# Designing an antibody Fv against a Toprim domain-containing protein

An arginine on a helix of the target, a Toprim domain-containing protein from Sulfoacidibacillus, meets acidic, aromatic and aliphatic side chains of the starting antibody. Nothing here has been assayed: all structures and effects on binding are computed predictions.

Target: MHSVIIVEGKHDKERLSPLVNAETVILCTYGIPTHDHLMELKTTIGDAQVYIFTDHDRAGRRIRGILNEEFPDAVHLHTKAEYGGVENTPLVYLTHILERYELLAETNERHM

Starting design: VH: EVKLEESGGGLVQPGGSMKLSCAASGFSKSSYRRDWVRQSPEKGLEWVAEIRKKKRNSAIHYAESVKGRFTVSRDDSKSSVYLQMNSLRAEDTGIYYCSGRLTKYWGQGTLVTVSA VL: QVVLTQSPGIMSASPGEKVTITCSASSSVFDIYWFQQKPGTSPKLWIYSTDDLKSGVPARFRGSGSGTSYSLTISRMEAEDAATYYCQQFDLPLYTFGGGTKLEIK

Structure prediction before any mutation:
């Protein structure tokens, strides 16, 4: 596991899973993480590069802030407010973001 | 803590050559991409080149203004990226930054002055 | 390749004034990042993906736009906001910056 994308829920994970490369694992917070959940995430992640990909809304920004304090060198991935969350983000936009950060599976590379 | 440190800048005559270095520390194992960005008073910030993981196709790209004159390379054993600059011109004068995580992390920059 | 044109190149604002800086793209882009740079320092990422402020950026900053037209707005100018601001796009294969906007305090 070289890279970890942290999302909010299972539908976000399901949206991204077919797009990411083999070295990338997707983990969920399932809402606002407790202290114990954060410690479990930190142990599971180890020295992997963290990418925070929460929704562009109030709950998502709060979760992102909590995760940023725990993982201060994390890379922040962003969707647009108009898309209504990571799970609803157009595949072309997700592919573009994942390619930008070297997270895209090679089979999905560069058809834009 | 992620740190980037550029070195190798200085004064050089037009037509000369120079090699810049970017040493990185605190990056995770999976983060290999580096970018070179330069800055001058006249042009502001200008992206120069990128280098990605060897595992990906098209690992290196250059701005049109430097293509054919500049070469990027990496030495993963030293966590370092290099910019070999040949056939230097006055317009190449500027502060050269190394950046990581697509411009999230920036070094302090190293000054390159190309002057007769 | 995409050319980003920033306007104005230089401007001044008094404390409390609203400031708007624009970034126009020669063709449609997915999003724009904004950077703040003060003299003698490296650029700092300020706004992600058009409208998402980096942690620690004051709430008086806003980003907006889509397609070819983007802006950075400061609702009430503060002295610490005096800096040069750059927009950047990441549409492959080439990444480009705007020419910068130098914002000065009156």

That arginine is Arg100. Binder residues carry VH or VL, unprefixed residues belong to the target, and numbering is sequential along each chain. Each candidate is made from, and compared with, the reference: the best design so far.

## VH K55V

VH Lys55, in CDR-H2, only grazes Glu106. Does valine strengthen binding?

Yes, predicted binding is much stronger, and this candidate becomes the reference. The valine merely brushes Glu23, while VH Lys104 gains packing against Val75. A compact side chain may suit this edge, though the contacts hardly explain so large a gain.

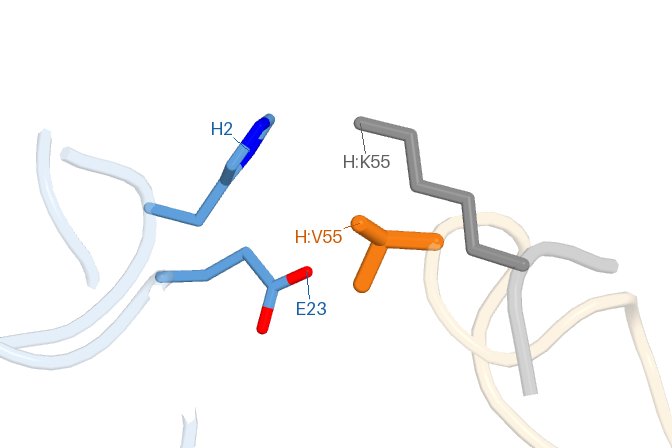
VH K55V near His2 and Glu23, with the old binder overlaid on the new pose (old side chain gray, new orange, target blue). Throughout, dashed lines are the polar contacts of just the one model drawn; a bond that most other predictions lack is treated as absent in the text.

## VH S28T

VH Ser28, in CDR-H1, lightly touches Asp47. How does threonine affect the bound state?

The modelled complex is destabilised. Threonine skims Asp73 and hydrogen bonds form elsewhere, but VH Arg33 loses its hold on Arg100 and Glu102, and VH Lys53 its backbone bond to Glu102. These indirect losses may outweigh the gains.

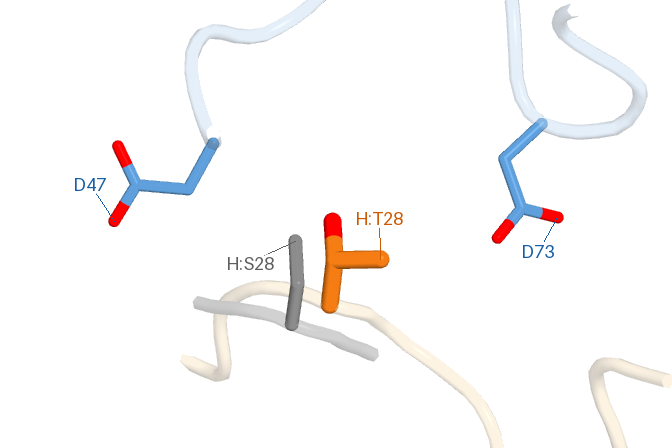
VH S28T with Asp47 and Asp73.

## VL D52Q

VL Asp52, in CDR-L2, packs against and hydrogen-bonds to His56 and His78. Would glutamine hurt the binder's grip?

Yes, it is expected to weaken binding. Glutamine still lies against both histidines but bonds to neither, probably because its extra length misplaces the polar tip.

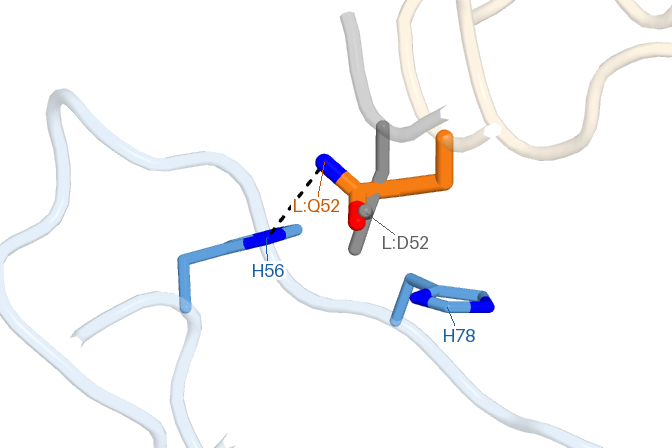
VL D52Q with His56 and His78.

## VH R52K/K53E

In CDR-H2, VH Arg52 and VH Lys53 rest against Glu102, the latter also bonding to it through its backbone. Do lysine and glutamate, respectively, strengthen binding?

No, predicted binding is far weaker. VH Lys52 forms a salt bridge with Glu102, but VH Glu53 leaves that residue and only grazes Gln49 and Tyr51. VH Arg33 loses contacts too. Repulsion from Glu102 is plausible, although neither replacement is isolated.

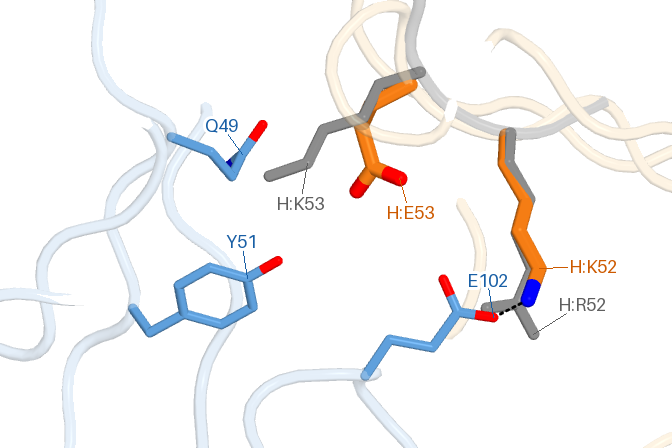
VH R52K/K53E with Gln49, Tyr51 and Glu102, the old binder overlaid on the new pose.

## VH R33Y / VL D52E

VH Arg33, in CDR-H1, bonds to the Arg100 backbone and leans on Glu102, while VL Asp52 holds His56 and His78. What do tyrosine and glutamate do to the bound state?

They greatly destabilise it in the prediction, leaving no reliable pose. Losing a positive charge beside Glu102 and lengthening the histidines' partner could both contribute.

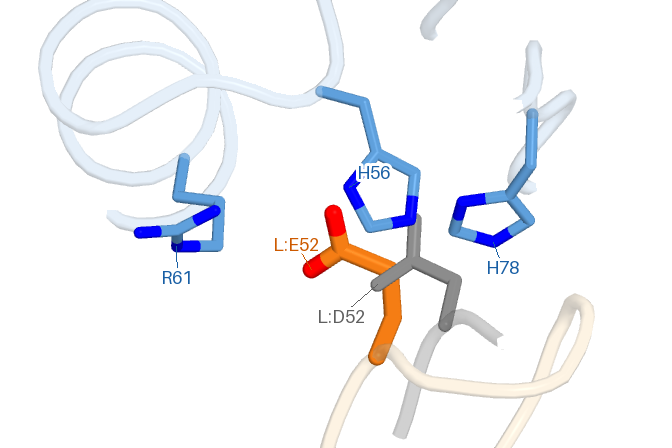
VL D52E with His56, Arg61 and His78.

## VH V55Y

VH Val55 makes only glancing contact with Glu23. Would tyrosine loosen the grip?

Yes, computed binding weakens sharply. Tyrosine scarcely reaches Glu106, VH Arg56 loses its salt bridge to that residue, and packing on Val75 and Tyr93 is lost elsewhere. With lysine also inferior to valine, this position seems to prefer a smaller side chain.

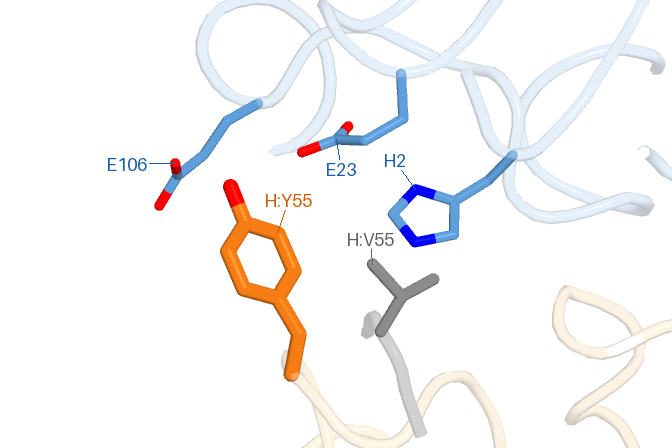
VH V55Y with His2, Glu23 and Glu106.

## VL F90W

VL Phe90, in CDR-L3, lies against Arg100. Does tryptophan strengthen binding?

No, predicted binding is much weaker, and no dependable pose emerges. The larger ring may not fit among the side chains surrounding Arg100.

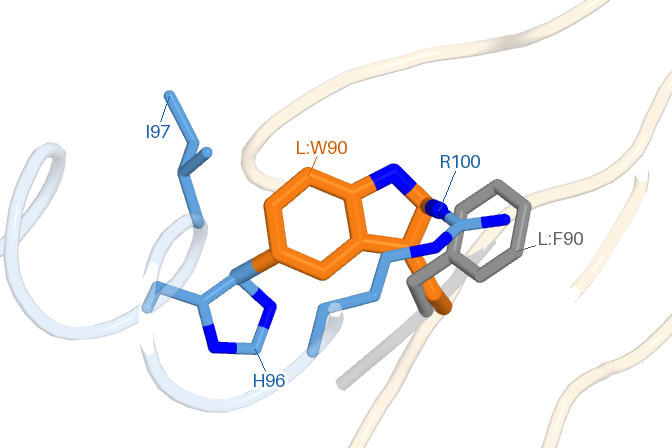
VL F90W with His96, Ile97 and Arg100.

## VL F90Y

Tyrosine adds just a hydroxyl to the VL Phe90 ring beside Arg100. How would you characterise its impact on the bound state?

The modelled complex is strongly destabilised, and its pose is uncertain. Even a little extra bulk or polarity appears unwelcome here.

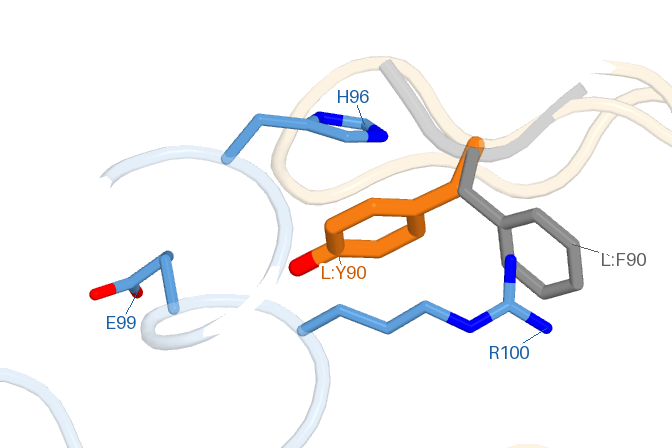
VL F90Y with His96, Glu99 and Arg100.

## VL Y48G

VL Tyr48, a framework residue, packs against His76 and His78. Would glycine hurt the grip?

Yes, the predicted grip is far weaker. Glycine makes no lasting contact, and the binder shifts, rearranging VH contacts around Arg100 and Glu102. The ring probably acts as a shelf for the histidines that helps orient the whole Fv.

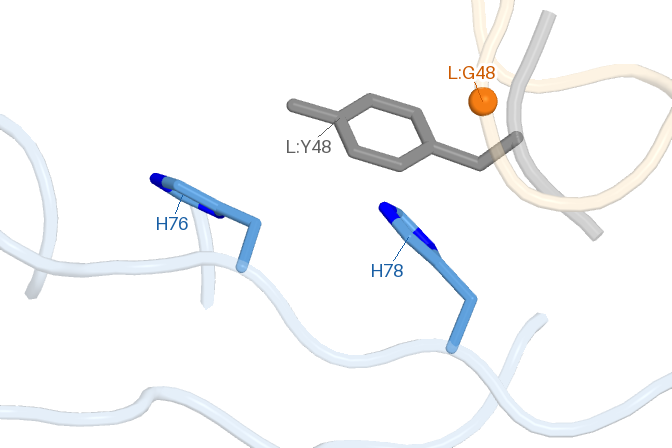
VL Y48G with His76 and His78.

## VH R33T/R56S

VH Arg33 touches Arg100 and Glu102, and VH Arg56, in CDR-H2, forms salt bridges with Glu106 and Glu109. Do threonine and serine strengthen binding?

No, computed binding falls steeply, with no trustworthy pose. Removing two positive charges from opposite an acidic patch is a likely cause, but their shares cannot be separated.

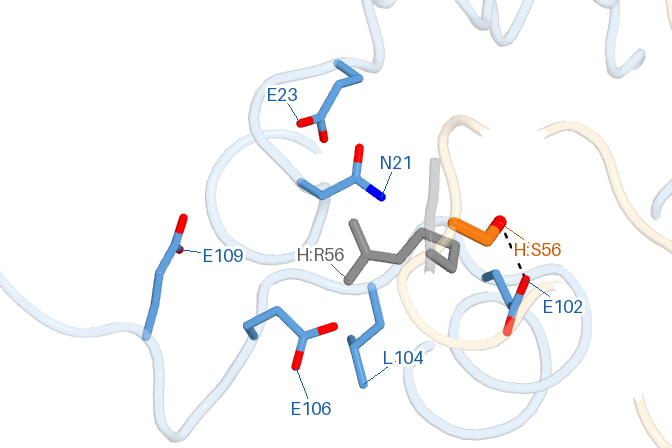
VH R56S with Glu102, Leu104, Glu106 and Glu109.

## VL Y48V

Valine puts a branched hydrophobic group where VL Tyr48 meets His76 and His78. How does the bound state respond?

It is predicted to be much less stable, and the binder cannot be placed with confidence. Alongside the glycine result, this suggests that the histidines need the reach and flat face of a ring.

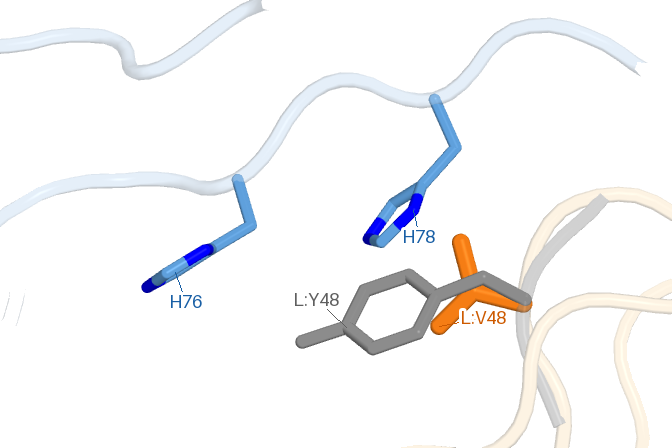
VL Y48V overlaid on the earlier design's pose, with His76 and His78.

## VH S28A / VL D91E

VH Ser28 grazes Asp47, and VL Asp91, in CDR-L3, grazes His96. Would alanine and glutamate hurt the grip?

Yes, modelled binding weakens. The new residues only brush Gln49 and His96, respectively. VH Arg33 trades its bond to Arg100 for one to Glu102, and Asp73 loses its salt bridge with VH Arg101 and packing with VH Lys104. Either replacement could be acting indirectly.

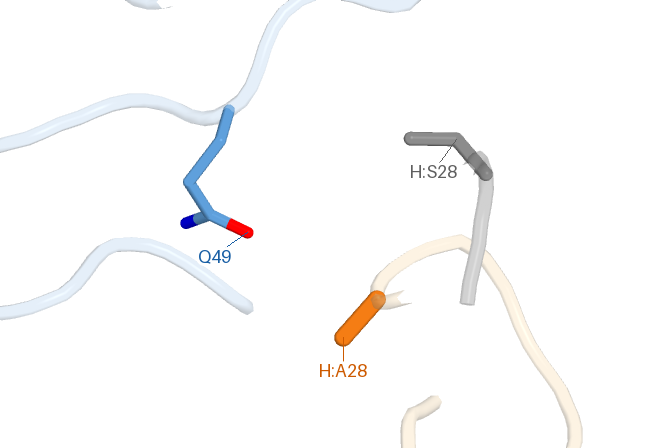
VH S28A with Gln49, the old binder overlaid on the new pose.

## VH R101K / VL D52N

VH Arg101, in CDR-H3, bonds to Gln49, packs against it and Val75, and pairs with Asp73. VL Asp52 bonds to His56 and His78. Do lysine and asparagine strengthen binding?

Yes, predicted binding improves, and both replacements enter the reference. Lysine preserves the arginine's contacts, while asparagine keeps both histidine bonds and adds one to the Thr79 backbone. Unlike glutamine, asparagine matches aspartate's length, which may matter more than charge, though the gain belongs to the pair.

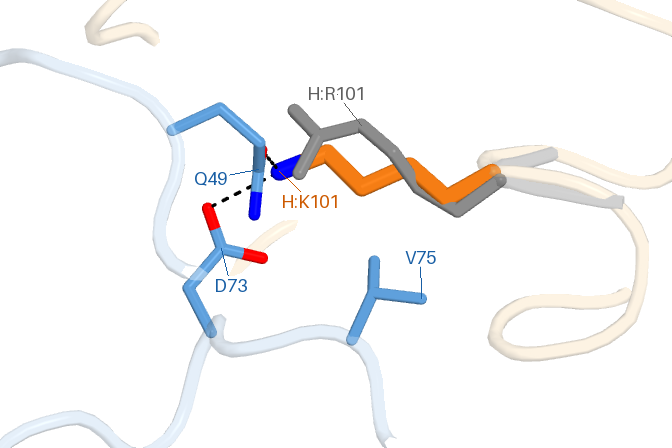
VH R101K with Gln49, Asp73 and Val75.

## VL F90Y

In the current reference, VL Phe90 still rests on Arg100. What is the impact of tyrosine on this bound state?

The computed complex is again greatly destabilised. The ring stays against Arg100, but that arginine loses its salt bridge with VL Asp31 and hydrogen bond with VL Tyr33, bonding instead to VL Gln88. The hydroxyl seems to upset the arginine's polar network.

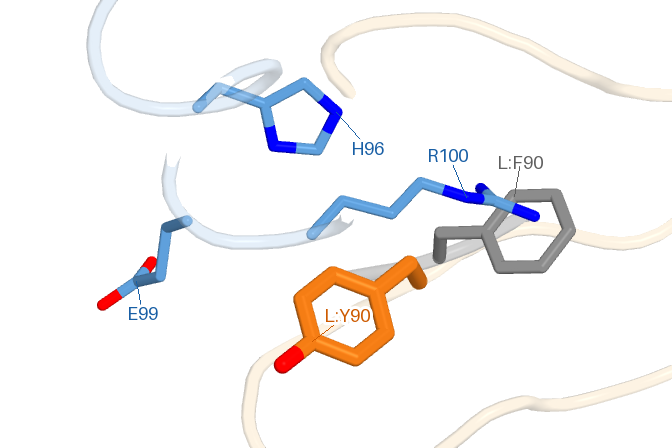
VL F90Y with His96, Glu99 and Arg100.

## VH R33W / VL D91N

VH Arg33 now simply packs against Glu102, and VL Asp91 skims His96. Would tryptophan and asparagine hurt the grip?

Yes, binding is expected to be far weaker, and the pose is unresolved. Every candidate lacking VH Arg33 has fared badly, suggesting that it matters, but each carries a second replacement.

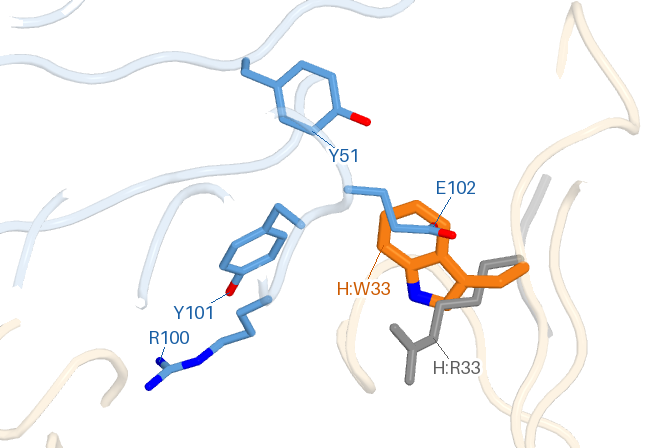
VH R33W overlaid on the earlier design's pose, with Tyr51, Arg100, Tyr101 and Glu102.

## VH Y32F/K53S

VH Tyr32, in CDR-H1, lies against Gln49. VH Lys53 touches His2 and Glu102, bonding to the latter through its backbone. Do phenylalanine and serine strengthen binding?

Yes, modelled binding is stronger, and this candidate becomes the reference. Serine keeps the backbone bond and adds a side-chain hydrogen bond to Glu102, while phenylalanine has no persistent target contact. The added bond may outweigh some lost packing, although neither replacement is tested alone.

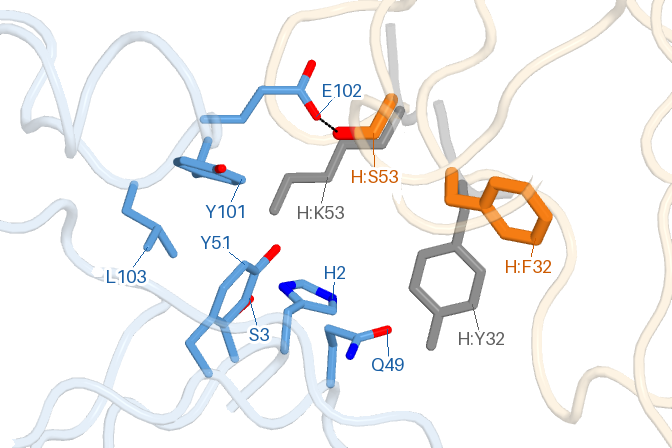
VH Y32F/K53S with His2, Gln49, Tyr51 and Glu102.

## What the target wants

The best design overall carries VH Y32F/K53S/K55V/R101K and VL D52N, and is predicted to bind far better than the start.

Final design: VH: EVKLEESGGGLVQPGGSMKLSCAASGFSKSSFRRDWVRQSPEKGLEWVAEIRSKVRNSAIHYAESVKGRFTVSRDDSKSSVYLQMNSLRAEDTGIYYCSGKLTKYWGQGTLVTVSA VL: QVVLTQSPGIMSASPGEKVTITCSASSSVFDIYWFQQKPGTSPKLWIYSTDNLKSGVPARFRGSGSGTSYSLTISRMEAEDAATYYCQQFDLPLYTFGGGTKLEIK

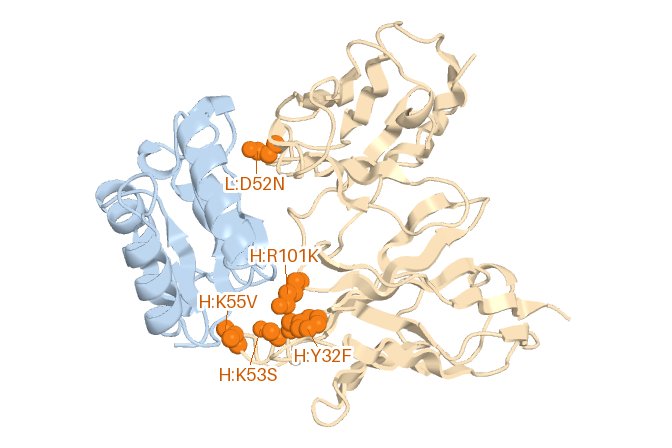
The final complex, with the target pale blue, the binder pale orange and changed side chains as orange spheres.

Around Arg100, the predictions favor phenylalanine at VL 90, salt-bridging aspartates at VL 31 and VL 91, a hydrogen bond from VL Tyr33 and packing from VH Leu102. At His56, His76 and His78, they favor a ring at VL 48 and a short hydrogen-bonding side chain at VL 52.

The acidic patch of Glu99, Glu102 and Glu109 is best met in these models by arginines at VH 33, 52 and 56, with serine at VH 53 and compact valine nearby at VH 55. Lysines at VH 29 and VH 101 complement Asp47 and Asp73.

The predictions argue against enlarging VL 90, lengthening VL 52, removing the VL 48 ring or placing large side chains at VH 55. Less certainly, since the replacements come in pairs, they disfavor an acid at VH 53 and losing the arginines facing the acidic patch. Even the lightly touching VH Ser28 appears best left alone.